The target is a DUF6894 domain-containing protein from Alphaproteobacteria.

Target sequence: MPLYFYRITYGEGAPPWPHEGVELADDEAAWVEATTSCGEMLRDLDGALKAGPEWRMEVTRESGEVVYRLTFLAEVFTT

Starting minibinder: SPNLIPFHFPSAAKRREVLRALRKRFEEVLEEGRRRGLSVEEVLEELERAVKEVLIENGVSADPRSLLRLIASAPIALSEYANQ

Co-folded model of the target and the binder:
Amino acid sequence: MPLYFYRITYGEGAPPWPHEGVELADDEAAWVEATTSCGEMLRDLDGALKAGPEWRMEVTRESGEVVYRLTFLAEVFTT
Amino acid sequence: SPNLIPFHFPSAAKRREVLRALRKRFEEVLEEGRRRGLSVEEVLEELERAVKEVLIENGVSADPRSLLRLIASAPIALSEYANQ
Repeated sequence: MPLYFYRITYGEGAPPWPHEGVELADDEAAWVEATTSCGEMLRDLDGALKAGPEWRMEVTRESGEVVYRLTFLAEVFTT
Repeated sequence: SPNLIPFHFPSAAKRREVLRALRKRFEEVLEEGRRRGLSVEEVLEELERAVKEVLIENGVSADPRSLLRLIASAPIALSEYANQ
């Protein structure tokens, strides 16, 4: 099965979280895993998500080719 | 082959308990890293080790897929360290 890597960053200045690969059937399976993980992350924050830095997940093949990028950004507008 | 049993929490309550333990361990790693002057890369290695240790301590087997689902919020802790 193809190996996919999930690189997660939050804001700038920090390296992406560890490069452990996940064996998945194909790109569609990798997409489902990415969106599922994002949804679980938002649920686990339990309303404590703060506006500010961009949360980003890049899904790559073993070659390093980026096949998906998911971005979450919450902004606050003050008066 | 090693025990690669899929990561499955027996309940939502157990998942929250493990996440709470993980956040506590992360805070300890960040604090130690600041005290020792560790690089961001060194702290990342310690955070990764801490995830595996917390899972073992809570009787939860971790495969890479389940780890991804559990720790998708962990980069927030690393960003805090990198930005002082």

All structures and binding effects here were computed, and none has been tested experimentally.

## Round 1: Positions 9, 44, 68, 72

With Phe9Leu, Leu44Gln, Leu68Arg and Ala72Met in the binder, predicted binding held steady, and the starting design remained the incumbent. Leu44 had rested on the target's Pro15 and Trp17, Leu68 on its Tyr6 and Ala72 on its Met41, while Phe9 had no consistent partner. The variant could not be placed reliably, leaving its contacts unknown.

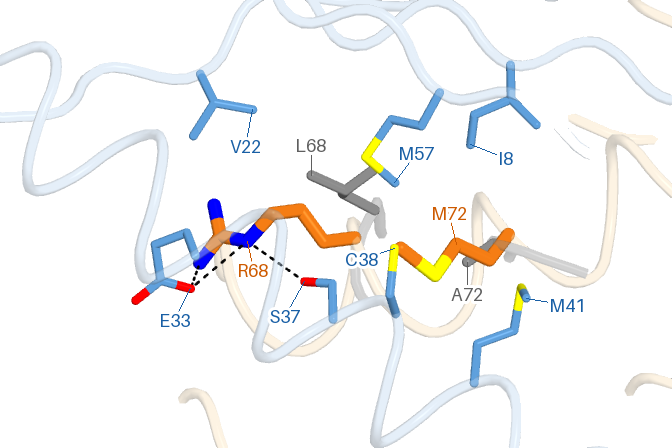
Ala72Met and Leu68Arg near target Val22, Glu33 and Met41, with old side chains gray, new ones orange and target residues blue. In every panel, a dashed line is a polar contact in that particular model; the discussion ignores those that don't recur across predictions.

## Round 2: Positions 23, 48, 72

After Arg23Leu, Glu48Asp and Ala72Asp, computed affinity declined. Arg23 had hydrogen-bonded to the backbone of target Asp44, which a leucine side chain cannot do. Aspartate at 72 may have put a charge against the target's nonpolar Met41, but no dependable pose emerged.

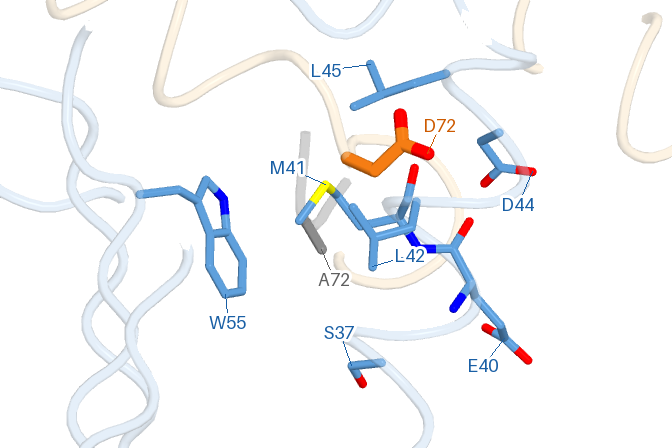
Ala72Asp overlaid on the earlier pose, near target Glu40, Met41 and Trp55.

## Round 3: Positions 41, 64, 78, 79

For Glu41Tyr, Pro64Ile, Leu78Tyr and Ser79Met, the prediction was a loss of affinity. Glu41 and Pro64 had only grazed the target, whereas Leu78 lay against its Ala14 and Pro15, and Ser79 hydrogen-bonded to its Tyr10 backbone. Methionine lacks serine's hydroxyl, but the uncertain pose left the cause open.

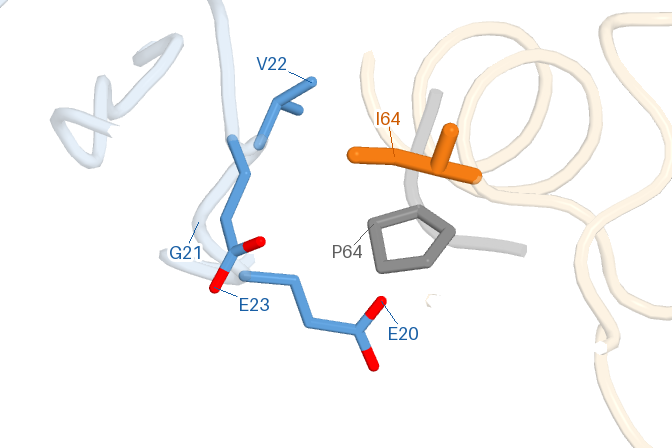
Pro64Ile overlaid on the earlier pose, near target Glu20 and Val22.

## Round 4: Positions 26, 69, 71, 79

Introducing Phe26Val, Arg69Thr, Ile71Glu and Ser79Asn left modeled binding essentially unchanged. In a shifted pose, position 69 traded a salt bridge with target Glu33 for a hydrogen bond to target Glu40, perhaps an even exchange. Glu71 still lay against the target's Trp17, which Val26 no longer brushed. Asn79 kept contact with its Tyr10 but lost the backbone hydrogen bond.

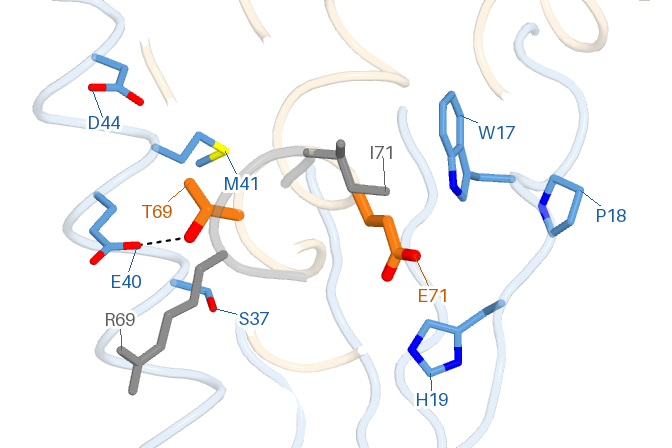
Arg69Thr and Ile71Glu near target Trp17 and Glu40.

## Round 5: Positions 48, 78

With Glu48Ile and Leu78His in place, the binder was expected to bind worse. Glu48 had skimmed the target's Trp17 and Pro18. Histidine may have suited the nonpolar target residues Ala14 and Pro15 less well than leucine, though the variant's placement was too uncertain to tell.

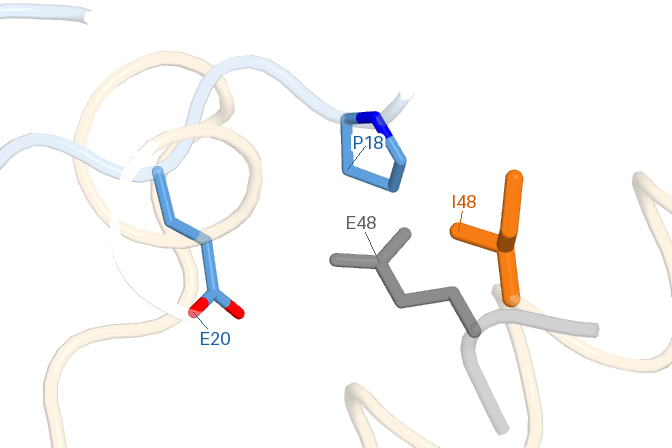
Glu48Ile overlaid on the earlier pose, near target Pro18 and Glu20.

## Round 6: Positions 48, 65, 68, 82

The binder received Glu48Phe, Arg65Trp, Leu68Glu and Ala82Trp, and predicted binding was impaired. No credible pose was found. Tryptophan could not preserve Arg65's salt bridge with target Glu33, and Glu68 put a charge where leucine had met target Tyr6, so either might have contributed.

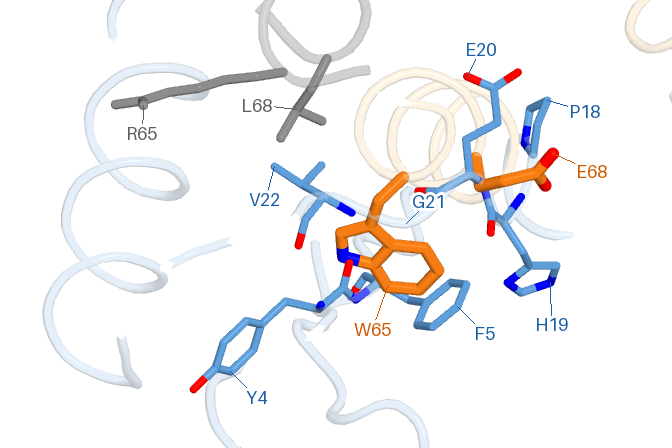
Arg65Trp and Leu68Glu overlaid on the earlier pose, near target Glu20 and Val22.

## Round 7: Positions 47, 64, 74, 75

With Leu47Met, Pro64Tyr, Ala74Phe and Pro75Arg, computed binding deteriorated. Leu47, Ala74 and Pro75 had all nestled against the target's Trp17, with Pro75 also reaching its Ile8. Larger side chains may have crowded the tryptophan, although the model gave no trustworthy arrangement.

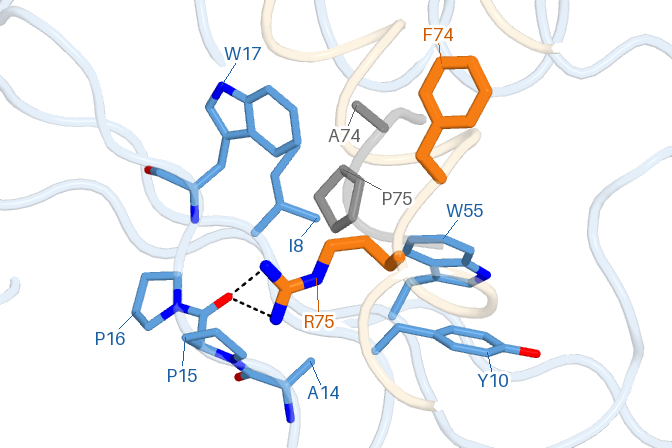
Pro75Arg and Ala74Phe near target Ile8, Tyr10 and Trp17.

## Round 8: Positions 71, 79

With Ile71Ser and Ser79His, affinity improved greatly in silico, and this variant became the incumbent. Isoleucine had only leaned on the target's Trp17, whereas Ser71 also hydrogen-bonded to it. His79 gave up serine's backbone hydrogen bond but spread its ring across target Tyr10, Gly11 and Pro53. Binder Arg69 also gained a salt bridge with target Glu40. Either substitution, or both, could explain the gain.

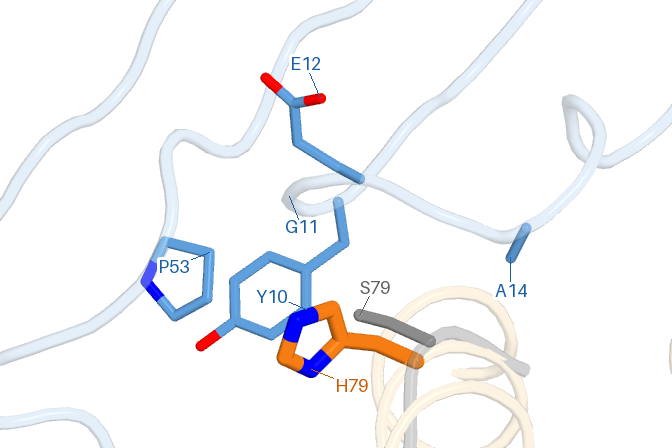
Ser79His near target Tyr10, Gly11 and Pro53.

## Round 9: Positions 65, 69

For Arg65Asn and Arg69Ala, the prediction was a large loss of affinity. Both arginines had formed salt bridges with Glu33 on the target's helix, and Arg69 another with its Glu40. Asn65 merely touched Glu33, and Ala69 hardly reached the target. Leaving this acidic face without those partners probably explained the drop.

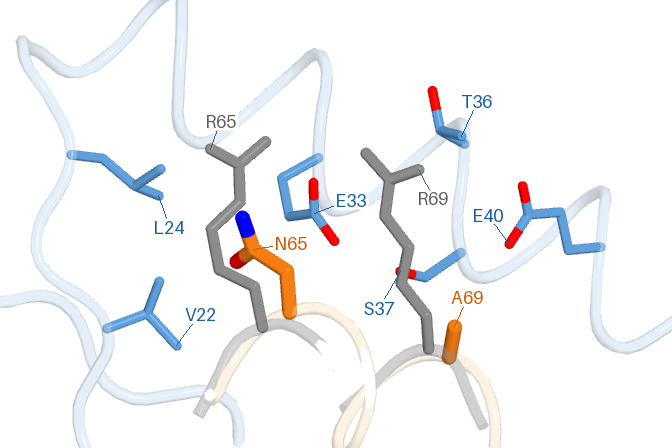
Arg69Ala and Arg65Asn near target Glu33, Thr36 and Glu40.

## Round 10: Positions 4, 44, 74, 78

Introducing Leu4Tyr, Leu44Arg, Ala74Gln and Leu78Ile weakened modeled binding. Position 4 stayed out of contact, while the other three all lost hold of the target's Trp17. As the pose shifted, binder Leu47 and Val51 left it too, suggesting that the nonpolar cradle around this loop residue mattered.

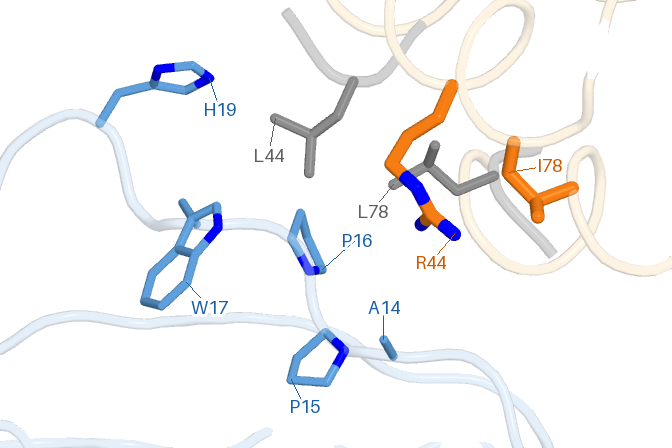
Leu44Arg and Leu78Ile near target Pro15 and Trp17.

## Round 11: Positions 19, 44, 65, 77

Carrying Leu19Met, Leu44Gln, Arg65Gln and Ala77Leu, the binder was expected to bind better and became the incumbent. Gln44 preserved leucine's packing on target Pro15 and Trp17, adding a hydrogen bond to the target's Pro16 backbone. Gln65 replaced the salt bridge to target Glu33 with a hydrogen bond, suggesting that charge was dispensable at 65. Met19 still touched target Asp44, and Leu77 made no lasting contact.

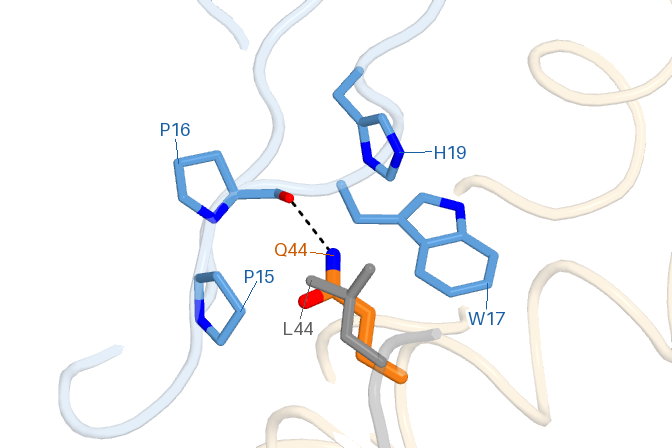
Leu44Gln near target Pro15, Pro16 and Trp17.

## Round 12: Positions 22, 67, 80

Leu22Gly, Leu67Ala and Glu80Asp followed, and predicted binding was enhanced, giving a new incumbent. Only Leu67 had even brushed the target, at Glu20, and none of the replacements made steady contact. Any effect was presumably indirect: binder Arg16 gained a salt bridge with target Glu40, while binder Arg15 lost one with target Asp44.

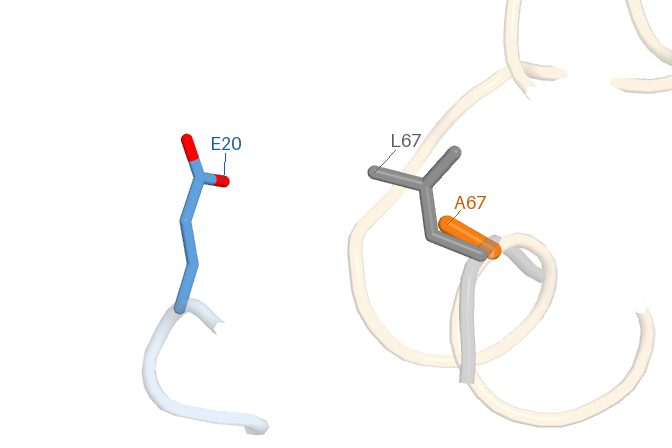
Leu67Ala near target Glu20.

## Round 13: Positions 15, 19, 69

With Arg15Ser, Met19Val and Arg69Leu, computed binding deteriorated sharply. Leu69 lay against the target's Thr36, Ser37 and Glu40 but could not replace arginine's salt bridge with its Glu33, a likely cost. Ser15 lost a faint contact with target Glu40, and position 19 moved from that residue to target Asp44.

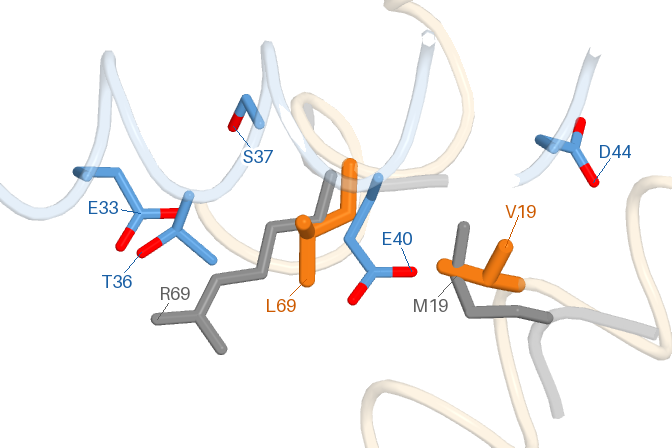
Arg69Leu and Met19Val near target Glu33, Glu40 and Asp44.

## Round 14: Positions 15, 69

After Arg15Leu and Arg69Met, affinity declined in silico. Leu15 and Met69 both settled against target Glu40, but the salt bridge to target Glu33 again disappeared. Methionine offers length without charge, and its packing apparently did not compensate.

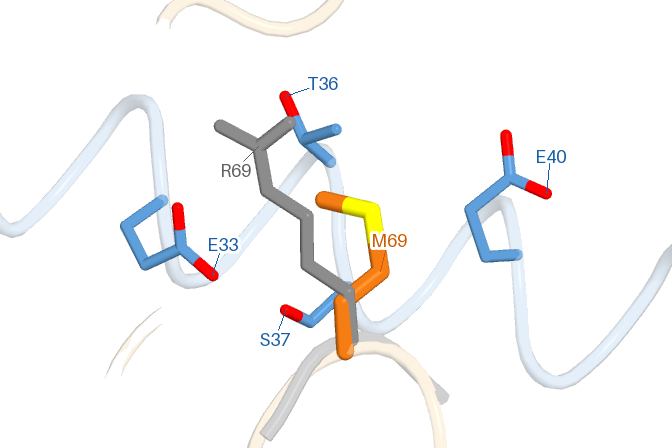
Arg69Met near target Glu33, Thr36 and Glu40.

## Round 15: Positions 64, 65, 73

For Pro64Phe, Gln65His and Ser73Asp, a large loss of affinity was predicted. The pose shifted, with Phe64 reaching target Tyr6 and His65 hydrogen-bonding to target Glu33, Ser37 and Glu40. However, Ser73 had fitted against the target's Met41 and Leu45 and hydrogen-bonded to its Asp44. Asp73 almost lost contact, possibly repelled by that like charge.

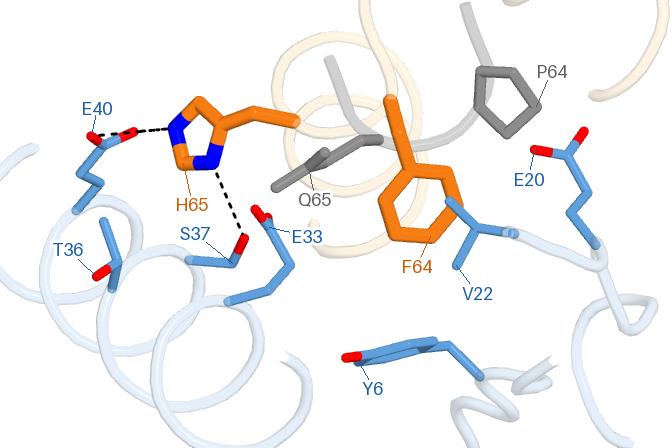
Gln65His and Pro64Phe near target Tyr6, Val22, Glu33 and Glu40.

## Round 16: Positions 64, 65, 69

Introducing Pro64Val, Gln65Arg and Arg69Asn greatly weakened modeled binding. Val64 left target Glu20 for target Val22 and Glu33. Arg65 took over the Glu33 salt bridge, and Asn69 hydrogen-bonded to target Ser37 and Glu40, but binder Arg16 lost its bridge to Glu40. Arginine at 65 seemed unable to stand in for arginine at 69, though losing the proline may also have mattered.

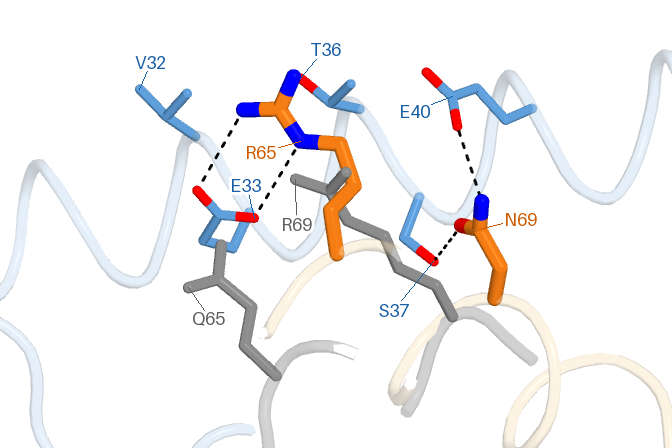
Gln65Arg and Arg69Asn near target Glu33, Ser37 and Glu40, with the old binder overlaid on the new pose.

## Round 17: Positions 47, 68, 76

With Leu47Met, Leu68Met and Ile76Val, the binder was expected to bind worse. Both methionines kept their leucines' partners. Ile76 had filled a hydrophobic patch formed by target Tyr10, Met41, Leu45, Leu49 and Trp55. Valine, one carbon smaller, no longer reached Met41 or Trp55, the likeliest explanation.

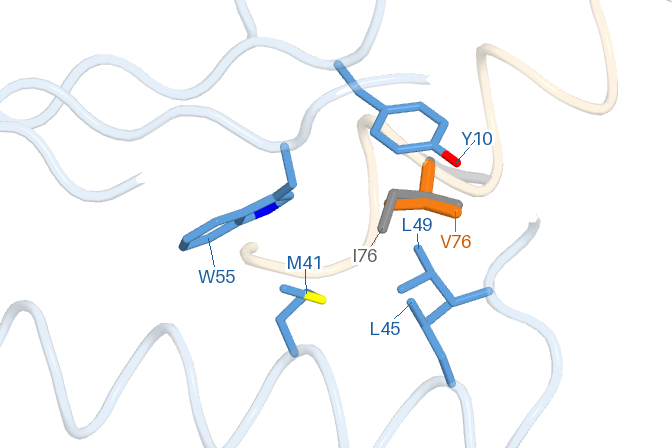
Ile76Val near target Tyr10, Met41, Leu45, Leu49 and Trp55.

## What the predictions favor

The best design combined the substitutions of rounds 8, 11 and 12. It had a confidently modeled interface and was predicted to bind far better than the start.

Final minibinder: SPNLIPFHFPSAAKRREVMRAGRKRFEEVLEEGRRRGLSVEEVQEELERAVKEVLIENGVSADPQSALRLSASAPILLHDYANQ

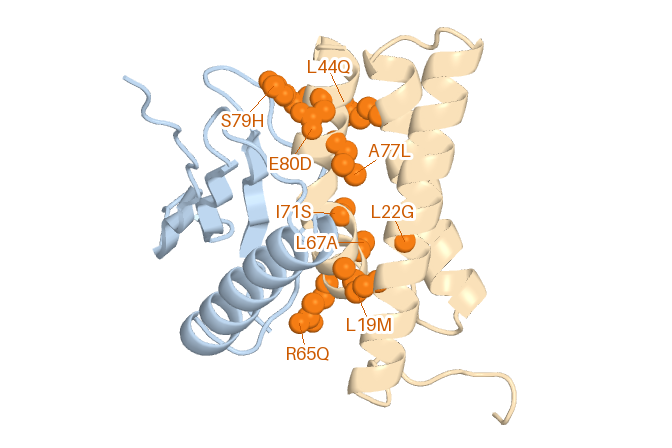
The final complex, with the target pale blue, the binder pale orange and side chains that differ from the start as orange spheres.

The predictions favor a snug, largely nonpolar cradle for the target's Trp17, supplied by binder Leu47, Ala74, Pro75 and Leu78, with Gln44 alongside. Ile76 suits the hydrophobic patch, beside small residues at 72 and 73. Ser71 and His79 arrived together with the largest predicted gain, though only His79's contacts, with target Tyr10 and Pro53, persisted in the final model.

The target's acidic helical face favors complementary partners: Arg69 and Gln65 for its Glu33, Arg16 for its Glu40 and Ser73 for its Asp44, with Arg23 reaching the nearby Asp46. Replacing Arg69 was tolerated once early on, but accompanied a predicted loss every time after round 8.

Substitutions always came in groups, so individual roles remain inferences. On that basis, the predictions argue against removing the charge at 69, placing acids at 72 or 73, enlarging 74 or 75, and shrinking 76.